# A nanobody against an IS200-like transposase domain

The target is a transposase IS200-like domain-containing protein from the Patescibacteria group, and the sequence used here may be a single domain of it.

Target sequence: MSIRTVNFVPNEFYHIYNRGNNKNLIFHDNSDYHRLLKLLYTANSMKNLVIRDFSKTIYQLERGERLVSIGAYCFMPNHFHLLLTPTKNGNITKFMHKLCTSYSMYYNNKYMRTGKLFEDKFKSEHADSDRYLKYLFSYIHLNPLKIIDKDWKNKNIKKLGVDFLSNYKFSSYIDYLGKDRDDKIILNRVDFPNYFPTEHSFKTEIIDWLQPA

Starting nanobody (VHH): QVQLVESGGGLVQAGGSLRLSCAASRYPFNTIAMAWFRRAPGKEREFVAAIIRGVDFTYYADSVKGRFTISRDHAKNTVSLQMNSLRPEDTAVYYCAINLAPPGLTSSEEYNYWGQGTRVTVSA

Predicted complex (target, then binder):
């Protein structure tokens, strides 16, 4: 078996995603989504933290140095997407290992299952231009529309799409809209280019995507 | 084996209320959403309301928004449709359904399990 070198370089940006094995669901109730959401915070530490209580006070936990900066995320029923930049070489891989291992242990214990939850290798794409990086912000935040209509690009779903995205708690979309929630601490927006300096500019970009081609 | 049983239908005067219930014998592990559809005499089955598992998002057809409320009792494996301010146009057989795949909430072709339906008649 040859080992591929994946070079995740600081100050470069990466679209990272993983999927349930055999495209199976990875979330079945509200608590499952919230568990992975809180793990975005707690797994993002150089320390090997032992967490016994995933209450709202989890965001007061001292993490020390982070592994990554998180610019965007969305959770889908059977997969998730992240936009990351590592603090050091190798830290994206460390972060993803901690995140997926911790969630898999939670999941397997809750549903009395054994074996792998996620595909063996997470997928990555280097966002190697400003145009592509800016596009990824829209892509990640629009992705949940597939839950309500897989063909949304070919339909006029503006009102439904805005309503759904504005109420979808398991993406960073609502944080970019300026909603005041505890989970906003997960994001490290200052480490990413400021493509959306106002909530209005962000919303305008998303609405433009919802118009028929 | 998954069985969906609707109840709560009947005859009601315009402006009245009814509450429909749908009991599932077993909730499939891969359930994405539960929904209500309806079929008026001589018409195609149409979407009424859905609730997406886990994310607690509810979605309504424009014709019932503000009047109908879908809710779910996770412990009892039931989904309910509270129908207020009923109109004669709401007369139909109401069906509950379960979606196991991520695509599309409003298309009846995307739902895997269906109840037998409960009749609602709204008199003028």
């Amino acid at each position: 078996m040859s080992i591929r070198t994946v070079n995740f370089v600081p100050n470069e940006f990466y679209h990272i995603y993983n999927r349930g094995n055999n495209k199976n669901l990875i979330f079945h109730d509200n608590s499952d989504y919230h568990r992975l959401l809180k793990l975005l915070y707690t797994a993002n530490s150089m320390k090997n933290l032992v967490i016994r209580d995933f209450s709202k006070t989890i965001y007061q936990l001292e993490r020390g140095e982070r592994l990554v900066s998180i610019g965007a995320y969305c959770f889908m029923p059977n997969h998730f997407h992240l936009l990351l930049t590592p603090t050091k070489n190798g830290n994206i891989t460390k972060f993803m290992h901690k995140l997926c291992t911790s969630y898999s242990m939670y999941y397997n214990n809750k549903y009395m299952r054994t074996g792998k939850l996620f595909e063996d290798k997470f997928k990555s794409e280097h966002a190697d231009s400003d145009r592509y990086l800016k596009y990824l912000f829209s892509y990640i935040h629009l992705n949940p529309l597939k839950i309500i209509d897989k063909d949304w690009k070919n339909k006029n779903i503006k009102k439904l799409g805005v309503d759904f995205l504005s109420n979808y708690k398991f993406s960073s979309y609502i944080d970019y809209l300026g909603k005041d929630r505890d989970d906003k601490i997960i994001l490290n927006r200052v480490d990413f280019p400021n493509y959306f300096p106002t909530e209005h500019s962000f919303k305008t970009e998303i609405i433009d995507w919802l118009q028929p081609a | 084996q998954v069985q969906l049983v609707e109840s709560g239908g009947g005859l009601v005067q315009a402006g009245g209320s009814l509450r429909l219930s749908c009991a599932a014998s077993r909730y499939p592990f891969n359930t994405i959403a539960m929904a209500w559809f309806r079929r008026a005499p001589g018409k195609e089955r149409e979407f009424v309301a859905a609730i997406i598992r886990g994310v607690d998002f509810t979605y309504y057809a424009d014709s019932v928004k503000g009047r109908f409320t879908i809710s779910r009792d996770h412990a009892k494996n039931t989904v309910s449709l509270q129908m207020n301010s009923l109109r004669p146009e709401d007369t139909a057989v109401y069906y509950c359904a379960i979606n196991l795949a991520p695509p599309g909430l409003t298309s009846s072709e995307e739902y895997n399990y269906w109840g037998q339906g409960t009749r609602v008649t709204v008199s003028a």

The site combines helices and loops from distant parts of the target chain, including Leu25 to Tyr33, Lys146 to Lys150, and Lys159 to Phe170. In the starting design, the binder's CDR1 loop meets the first stretch, CDR3 meets the second, and CDR2 reaches all three. Residues are numbered sequentially along each chain, without an antibody numbering scheme.

All structures and outcomes here come from computation, and no affinity has been measured. Each variant in this ranked series adds one mutation to the current lead, the best design so far, and is compared with it.

## Y59Q in CDR2

Y59Q comes out behind in the prediction. Binder Tyr59 rests against target Leu160, and the variant cannot be placed on the target with confidence. A polar amide is probably a poorer partner for leucine than an aromatic ring is. Tyrosine stays.

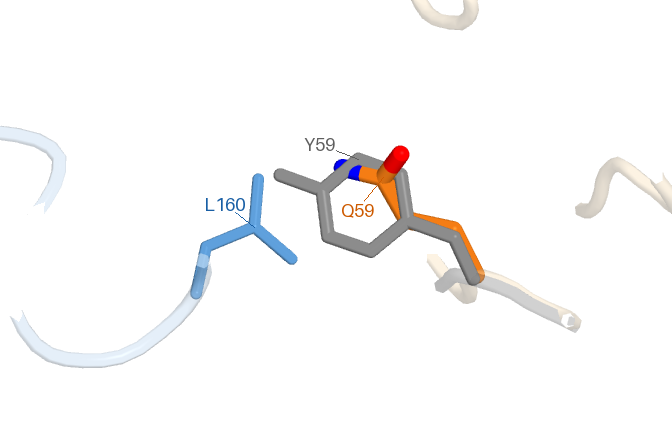
Y59Q beside target Leu160, with the old side chain in gray, the new one in orange and the target's residues in blue. In every panel, a dashed line is a polar contact in that particular model; only those that persist from model to model count as bonds in the text.

## V55Y in CDR2

With V55Y, the modelled interaction gets weaker. Binder Val55 sits among three target aromatics: Tyr33, Tyr168 and Phe170. The variant has no reliable pose, but a fourth ring may be too bulky for a space that valine fits. The mutation is dropped.

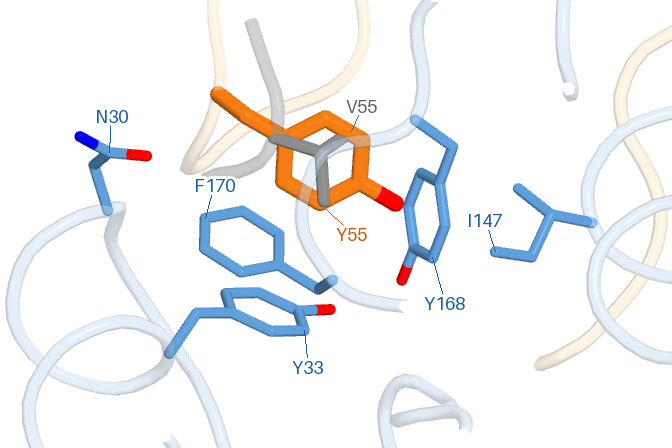
V55Y with target Asn30, Tyr33, Ile147, Tyr168 and Phe170.

## V55P in CDR2

V55P leaves the prediction about level. Proline keeps valine's contacts with target Tyr33 and Tyr168, though not with Phe170. Both side chains are compact and have three nonpolar carbons, which may be why one can stand in for the other. The current lead keeps valine.

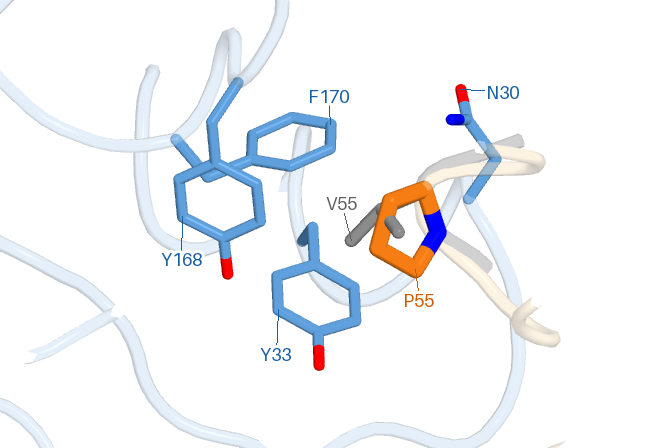
V55P with target Asn30, Tyr33, Tyr168 and Phe170.

## L105M in CDR3

After L105M, the modelled interaction is essentially unchanged. Like leucine, methionine lies against target Ile148 and shares a backbone hydrogen bond with it. The longer, more flexible chain finds no new partner, and leucine remains.

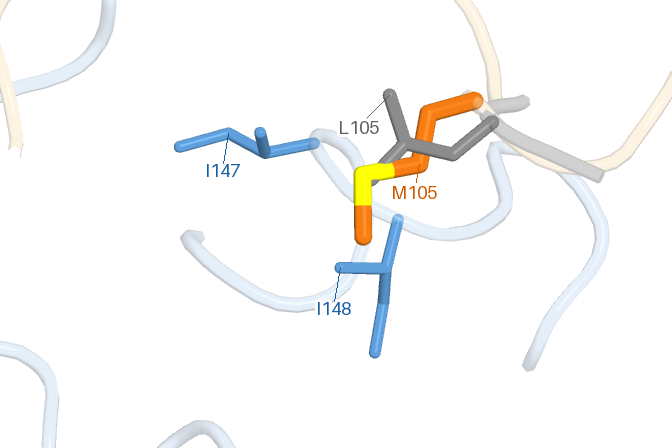
L105M beside target Ile147 and Ile148.

## F29N in CDR1

F29N weakens the modelled interaction. Binder Phe29 packs against target His28, Tyr107 and Tyr111, and its backbone hydrogen-bonds to His28. Asparagine preserves that bond but none of the packing, suggesting that the ring makes a contribution of its own. Phenylalanine is retained.

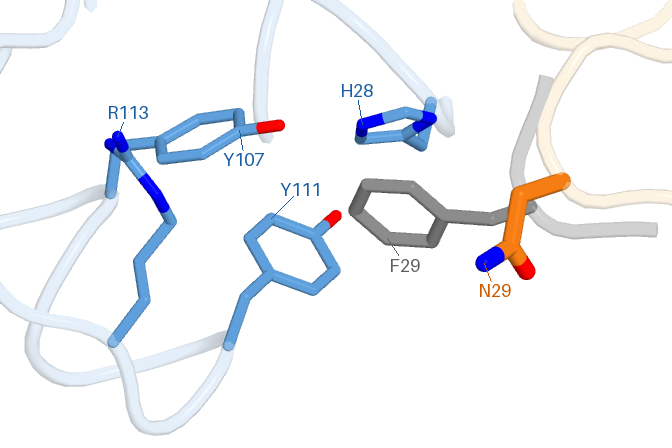
F29N with target His28, Tyr107, Tyr111 and Arg113.

## V55A in CDR2

The V55A variant falls far behind in the prediction and is set aside. Its placement is uncertain, but alanine is probably too short to fill valine's space among target Tyr33, Tyr168 and Phe170. Together with the tyrosine and proline results, this points to a preferred size close to that of valine.

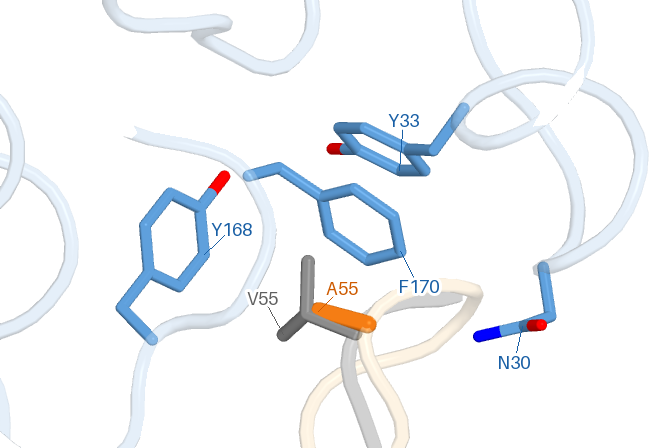
V55A with target Asn30, Tyr33, Tyr168 and Phe170.

## G54K in CDR2

G54K makes the modelled interaction much weaker. The backbone of binder Gly54 hydrogen-bonds to both the backbone and the side chain of target Asn30. No trustworthy pose emerges for the variant. Glycine permits close approaches and unusual backbone angles, either of which lysine might disrupt, and glycine stays.

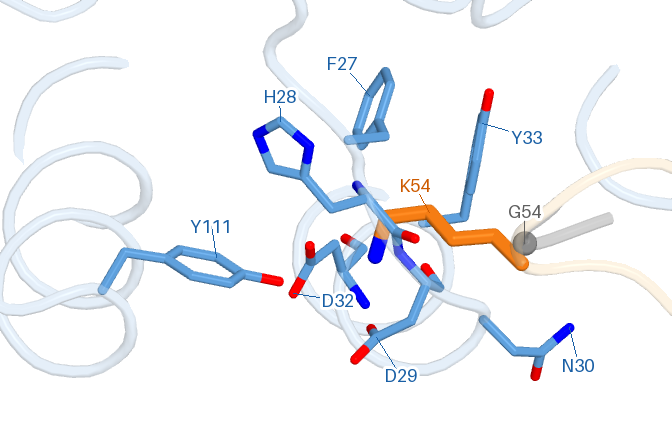
The G54K variant laid onto the earlier design's pose, near target residues including His28, Asp29, Asn30 and Tyr33.

## N30T in CDR1

For N30T, the prediction is roughly a tie. Binder Asn30 leans on target Leu25, which threonine only grazes. Elsewhere, binder Asp62 gains a salt bridge with target Lys159. These changes may offset each other, or both may matter little. The mutation is not carried forward.

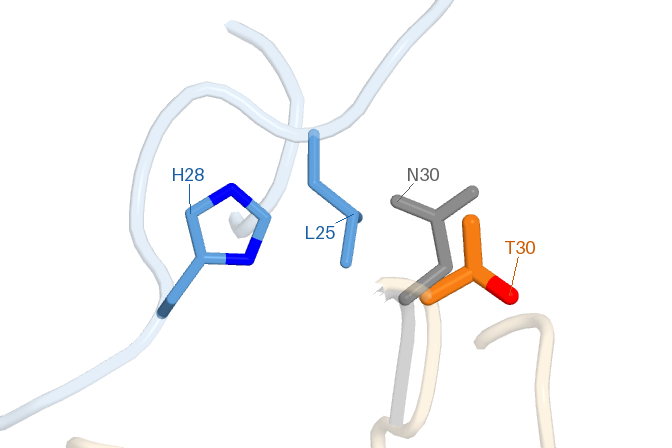
N30T beside target Leu25 and His28.

## L105I in CDR3

L105I comes out ahead in the prediction and becomes the current lead. Leucine engages only target Ile148, whereas isoleucine has packing contacts and backbone hydrogen bonds with both Ile147 and Ile148. Binder Gly104 and Thr106 gain hydrogen bonds to the backbones of those two residues, respectively, and binder Tyr59 now touches target Ile148.

Unlike leucine and methionine, isoleucine branches at its beta carbon, which favors an extended backbone. That may help CDR3 line up along the target chain.

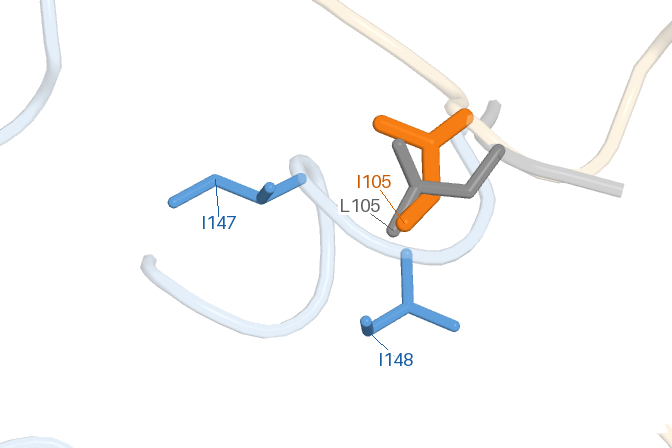
L105I beside target Ile147 and Ile148.

## F57L in CDR2

With F57L, the modelled interaction gets much stronger. In the current lead, binder Phe57 contacts target Phe164 and Asn167. Leucine keeps both and adds Tyr168. A smaller residue can reach more partners if its shape fits, and the branched chain plausibly settles here better than a flat ring. F57L is carried forward with L105I.

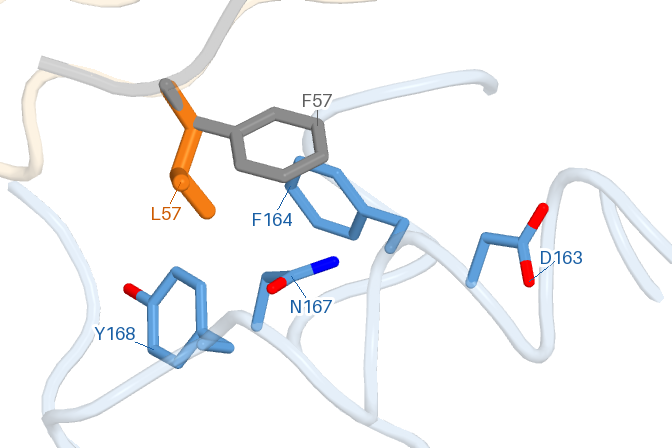
F57L with target Asp163, Phe164, Asn167 and Tyr168.

## G54Q in CDR2

G54Q lands behind the current lead in the prediction. Glutamine preserves glycine's hydrogen bonds to target Asn30 and adds packing against target His28, Asp29 and Tyr33, while binder Pro102 reaches target Pro77. However, binder Arg53 loses its hydrogen bond to the backbone of target His28.

Extra contacts do not guarantee a better result. As with lysine, a side chain here may disturb the seating of the loop. Glycine is kept.

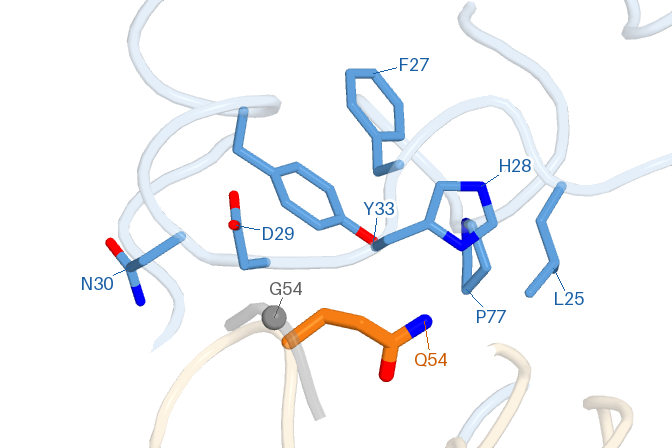
G54Q among target residues including His28, Asp29, Asn30, Tyr33 and Pro77.

## P103F in CDR3

P103F strengthens the modelled interaction. Proline only brushes target Lys146, Ile147 and Lys150, while phenylalanine packs against all three and extends to target Met76 and His79. Binder Pro102 and Glu110 gain contacts with target Asn78 and Lys150, respectively, and binder Tyr59 hydrogen-bonds to the backbone of target Leu160.

The ring may fill open space, or removing proline may let the loop adjust. P103F joins the current lead.

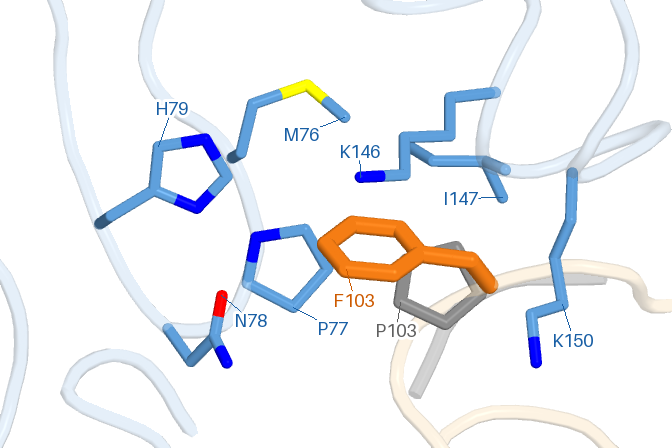
P103F among target residues including Met76, His79, Lys146, Ile147 and Lys150.

## T31S in CDR1

T31S makes little difference to the prediction. Binder Thr31 has no consistent target contact. Serine just skims target Leu25, while neighboring binder Asn30 loses its contact with that residue. The position appears peripheral, and threonine stays.

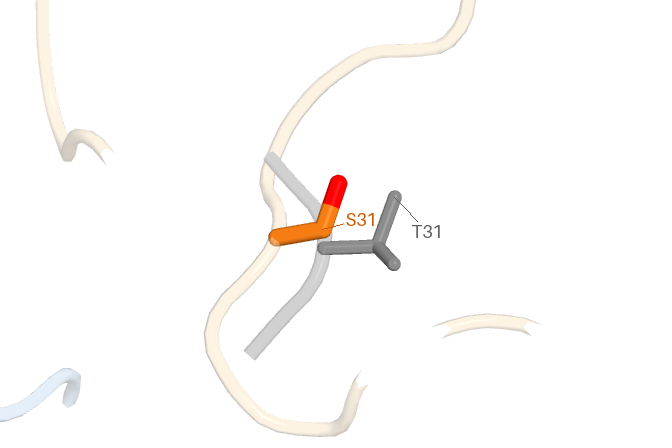
T31S, with no target residue close enough to be drawn.

## G104E in CDR3

G104E puts the variant far behind in the prediction. Glutamate retains glycine's backbone hydrogen bonds with target Lys146 and Ile147, and gains packing and a salt bridge with target Lys150. Yet binder Glu110 loses those same interactions with Lys150, and the new carboxylate lies near target Asp149. Binder Tyr59 also loses its hydrogen bond to target Leu160, which binder Lys65 now touches.

The variant seems merely to trade one salt bridge for another while adding charge repulsion. Glycine remains.

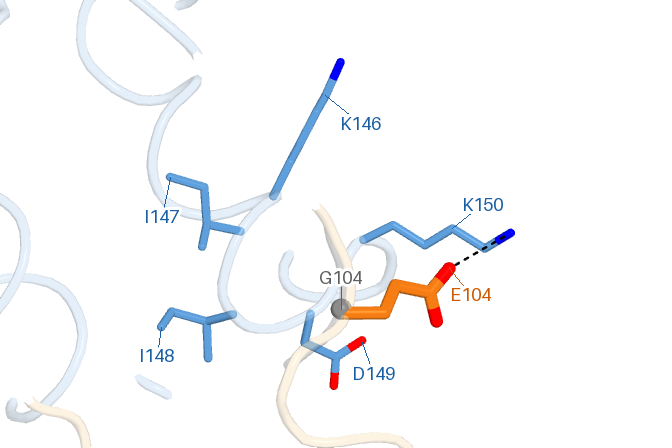
G104E with target Lys146, Ile147, Ile148, Asp149 and Lys150.

## L57E in CDR2

After L57E, the modelled interaction is much weaker. Of leucine's target partners, glutamate keeps Asn167 and loses Phe164 and Tyr168. Contacts also shift elsewhere: binder Tyr59, for example, picks up target Phe164 but loses its hydrogen bond to target Leu160. A carboxylate is costly to remove from water and probably suits this aromatic patch poorly. Leucine is retained.

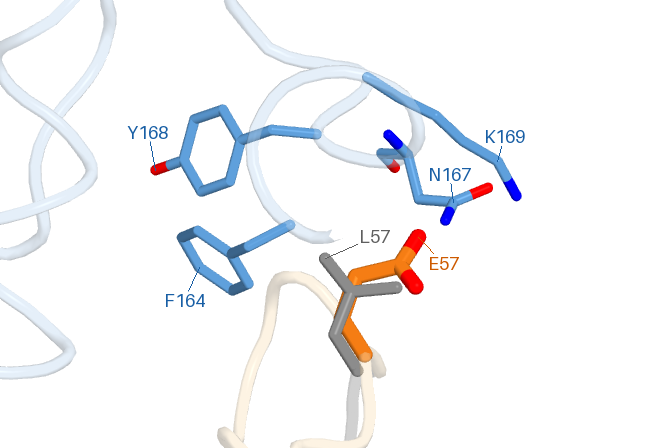
L57E with target Phe164, Asn167, Tyr168 and Lys169.

## L57N in CDR2

The L57N variant comes out behind in the prediction and is not adopted. Asparagine still touches target Phe164 and adds a hydrogen bond to the backbone of target Asn167, but gives up leucine's packing with Asn167 and Tyr168. Among other shifts, binder Tyr59 again loses its hydrogen bond. Since asparagine resembles leucine in shape, the result suggests that nonpolar character matters here too.

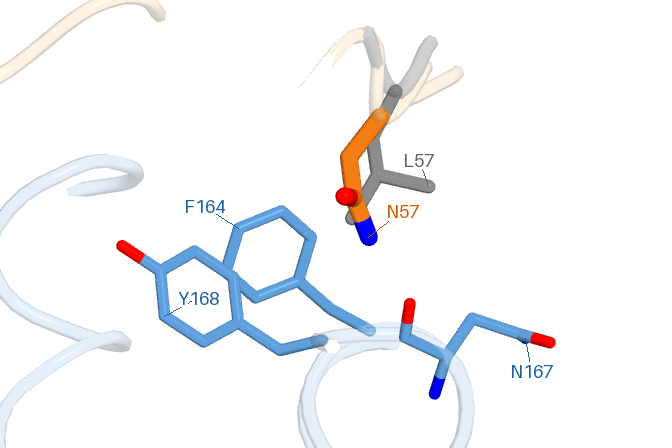
L57N with target Phe164, Asn167 and Tyr168.

## F103Y in CDR3

With F103Y, the modelled interaction holds about steady. Tyrosine keeps only target Lys150, losing phenylalanine's contacts with Met76, His79, Lys146 and Ile147, and there are both gains and losses elsewhere. The contacts do not readily explain the tie. It suggests that the benefit of P103F lies more in replacing proline, or in having a ring near Lys150, than in those other contacts. Phenylalanine stays.

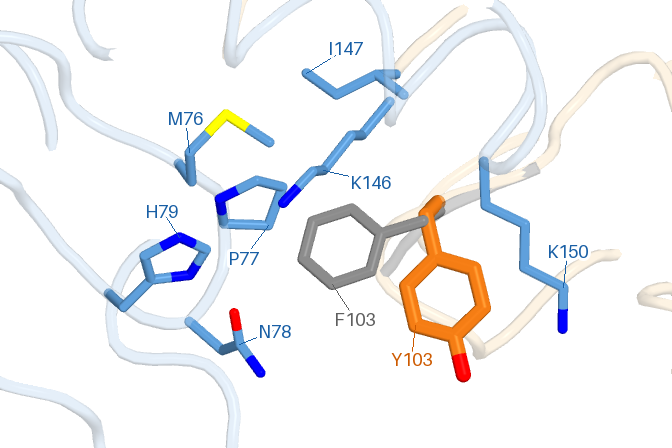
F103Y among target residues including Met76, His79, Lys146, Ile147 and Lys150.

## F57L, P103F and L105I together

The best design in the series carries F57L, P103F and L105I. It comes out far ahead of the start in the prediction, and its interface is modelled with confidence.

Final nanobody: QVQLVESGGGLVQAGGSLRLSCAASRYPFNTIAMAWFRRAPGKEREFVAAIIRGVDLTYYADSVKGRFTISRDHAKNTVSLQMNSLRPEDTAVYYCAINLAPFGITSSEEYNYWGQGTRVTVSA

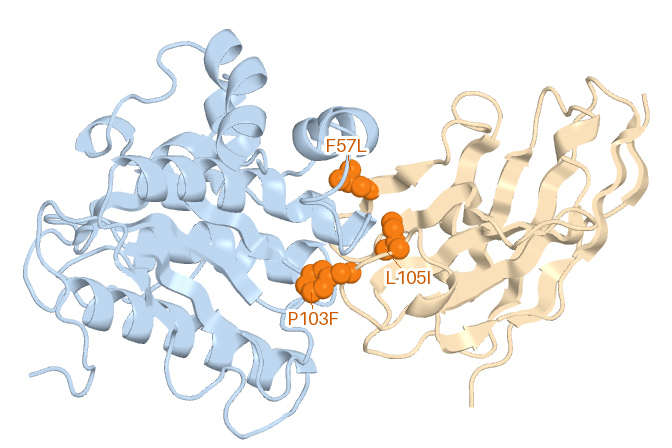
The whole final complex, with the target in pale blue, the binder in pale orange and the side chains that differ from the start as orange spheres.

## What this target wants from a binder

In CDR2, the predictions favor nonpolar side chains of moderate size against the target's aromatic residues. Valine or proline suits binder position 55, beside target Tyr33 and Tyr168, and leucine is the best of those tried at position 57, against target Phe164, Asn167 and Tyr168. Aromatic rings fare better than amides at binder Tyr59 and at Phe29 in CDR1, while binder positions 30 and 31 tolerate the small polar replacements tried.

Backbone hydrogen bonds also carry the modelled interface. Binder Gly54 pairs with target Asn30, and binder Gly104, Ile105 and Thr106 run along target Lys146 to Ile148. The predictions favor keeping both glycines, with beta-branched isoleucine at position 105 and phenylalanine or tyrosine at position 103.

The changes to avoid, as predicted, are long side chains at binder position 54, a much smaller or larger residue at 55, polar or acidic residues at 57, and a negative charge at 104, where it approaches target Asp149 and appears to compete with binder Glu110 for target Lys150.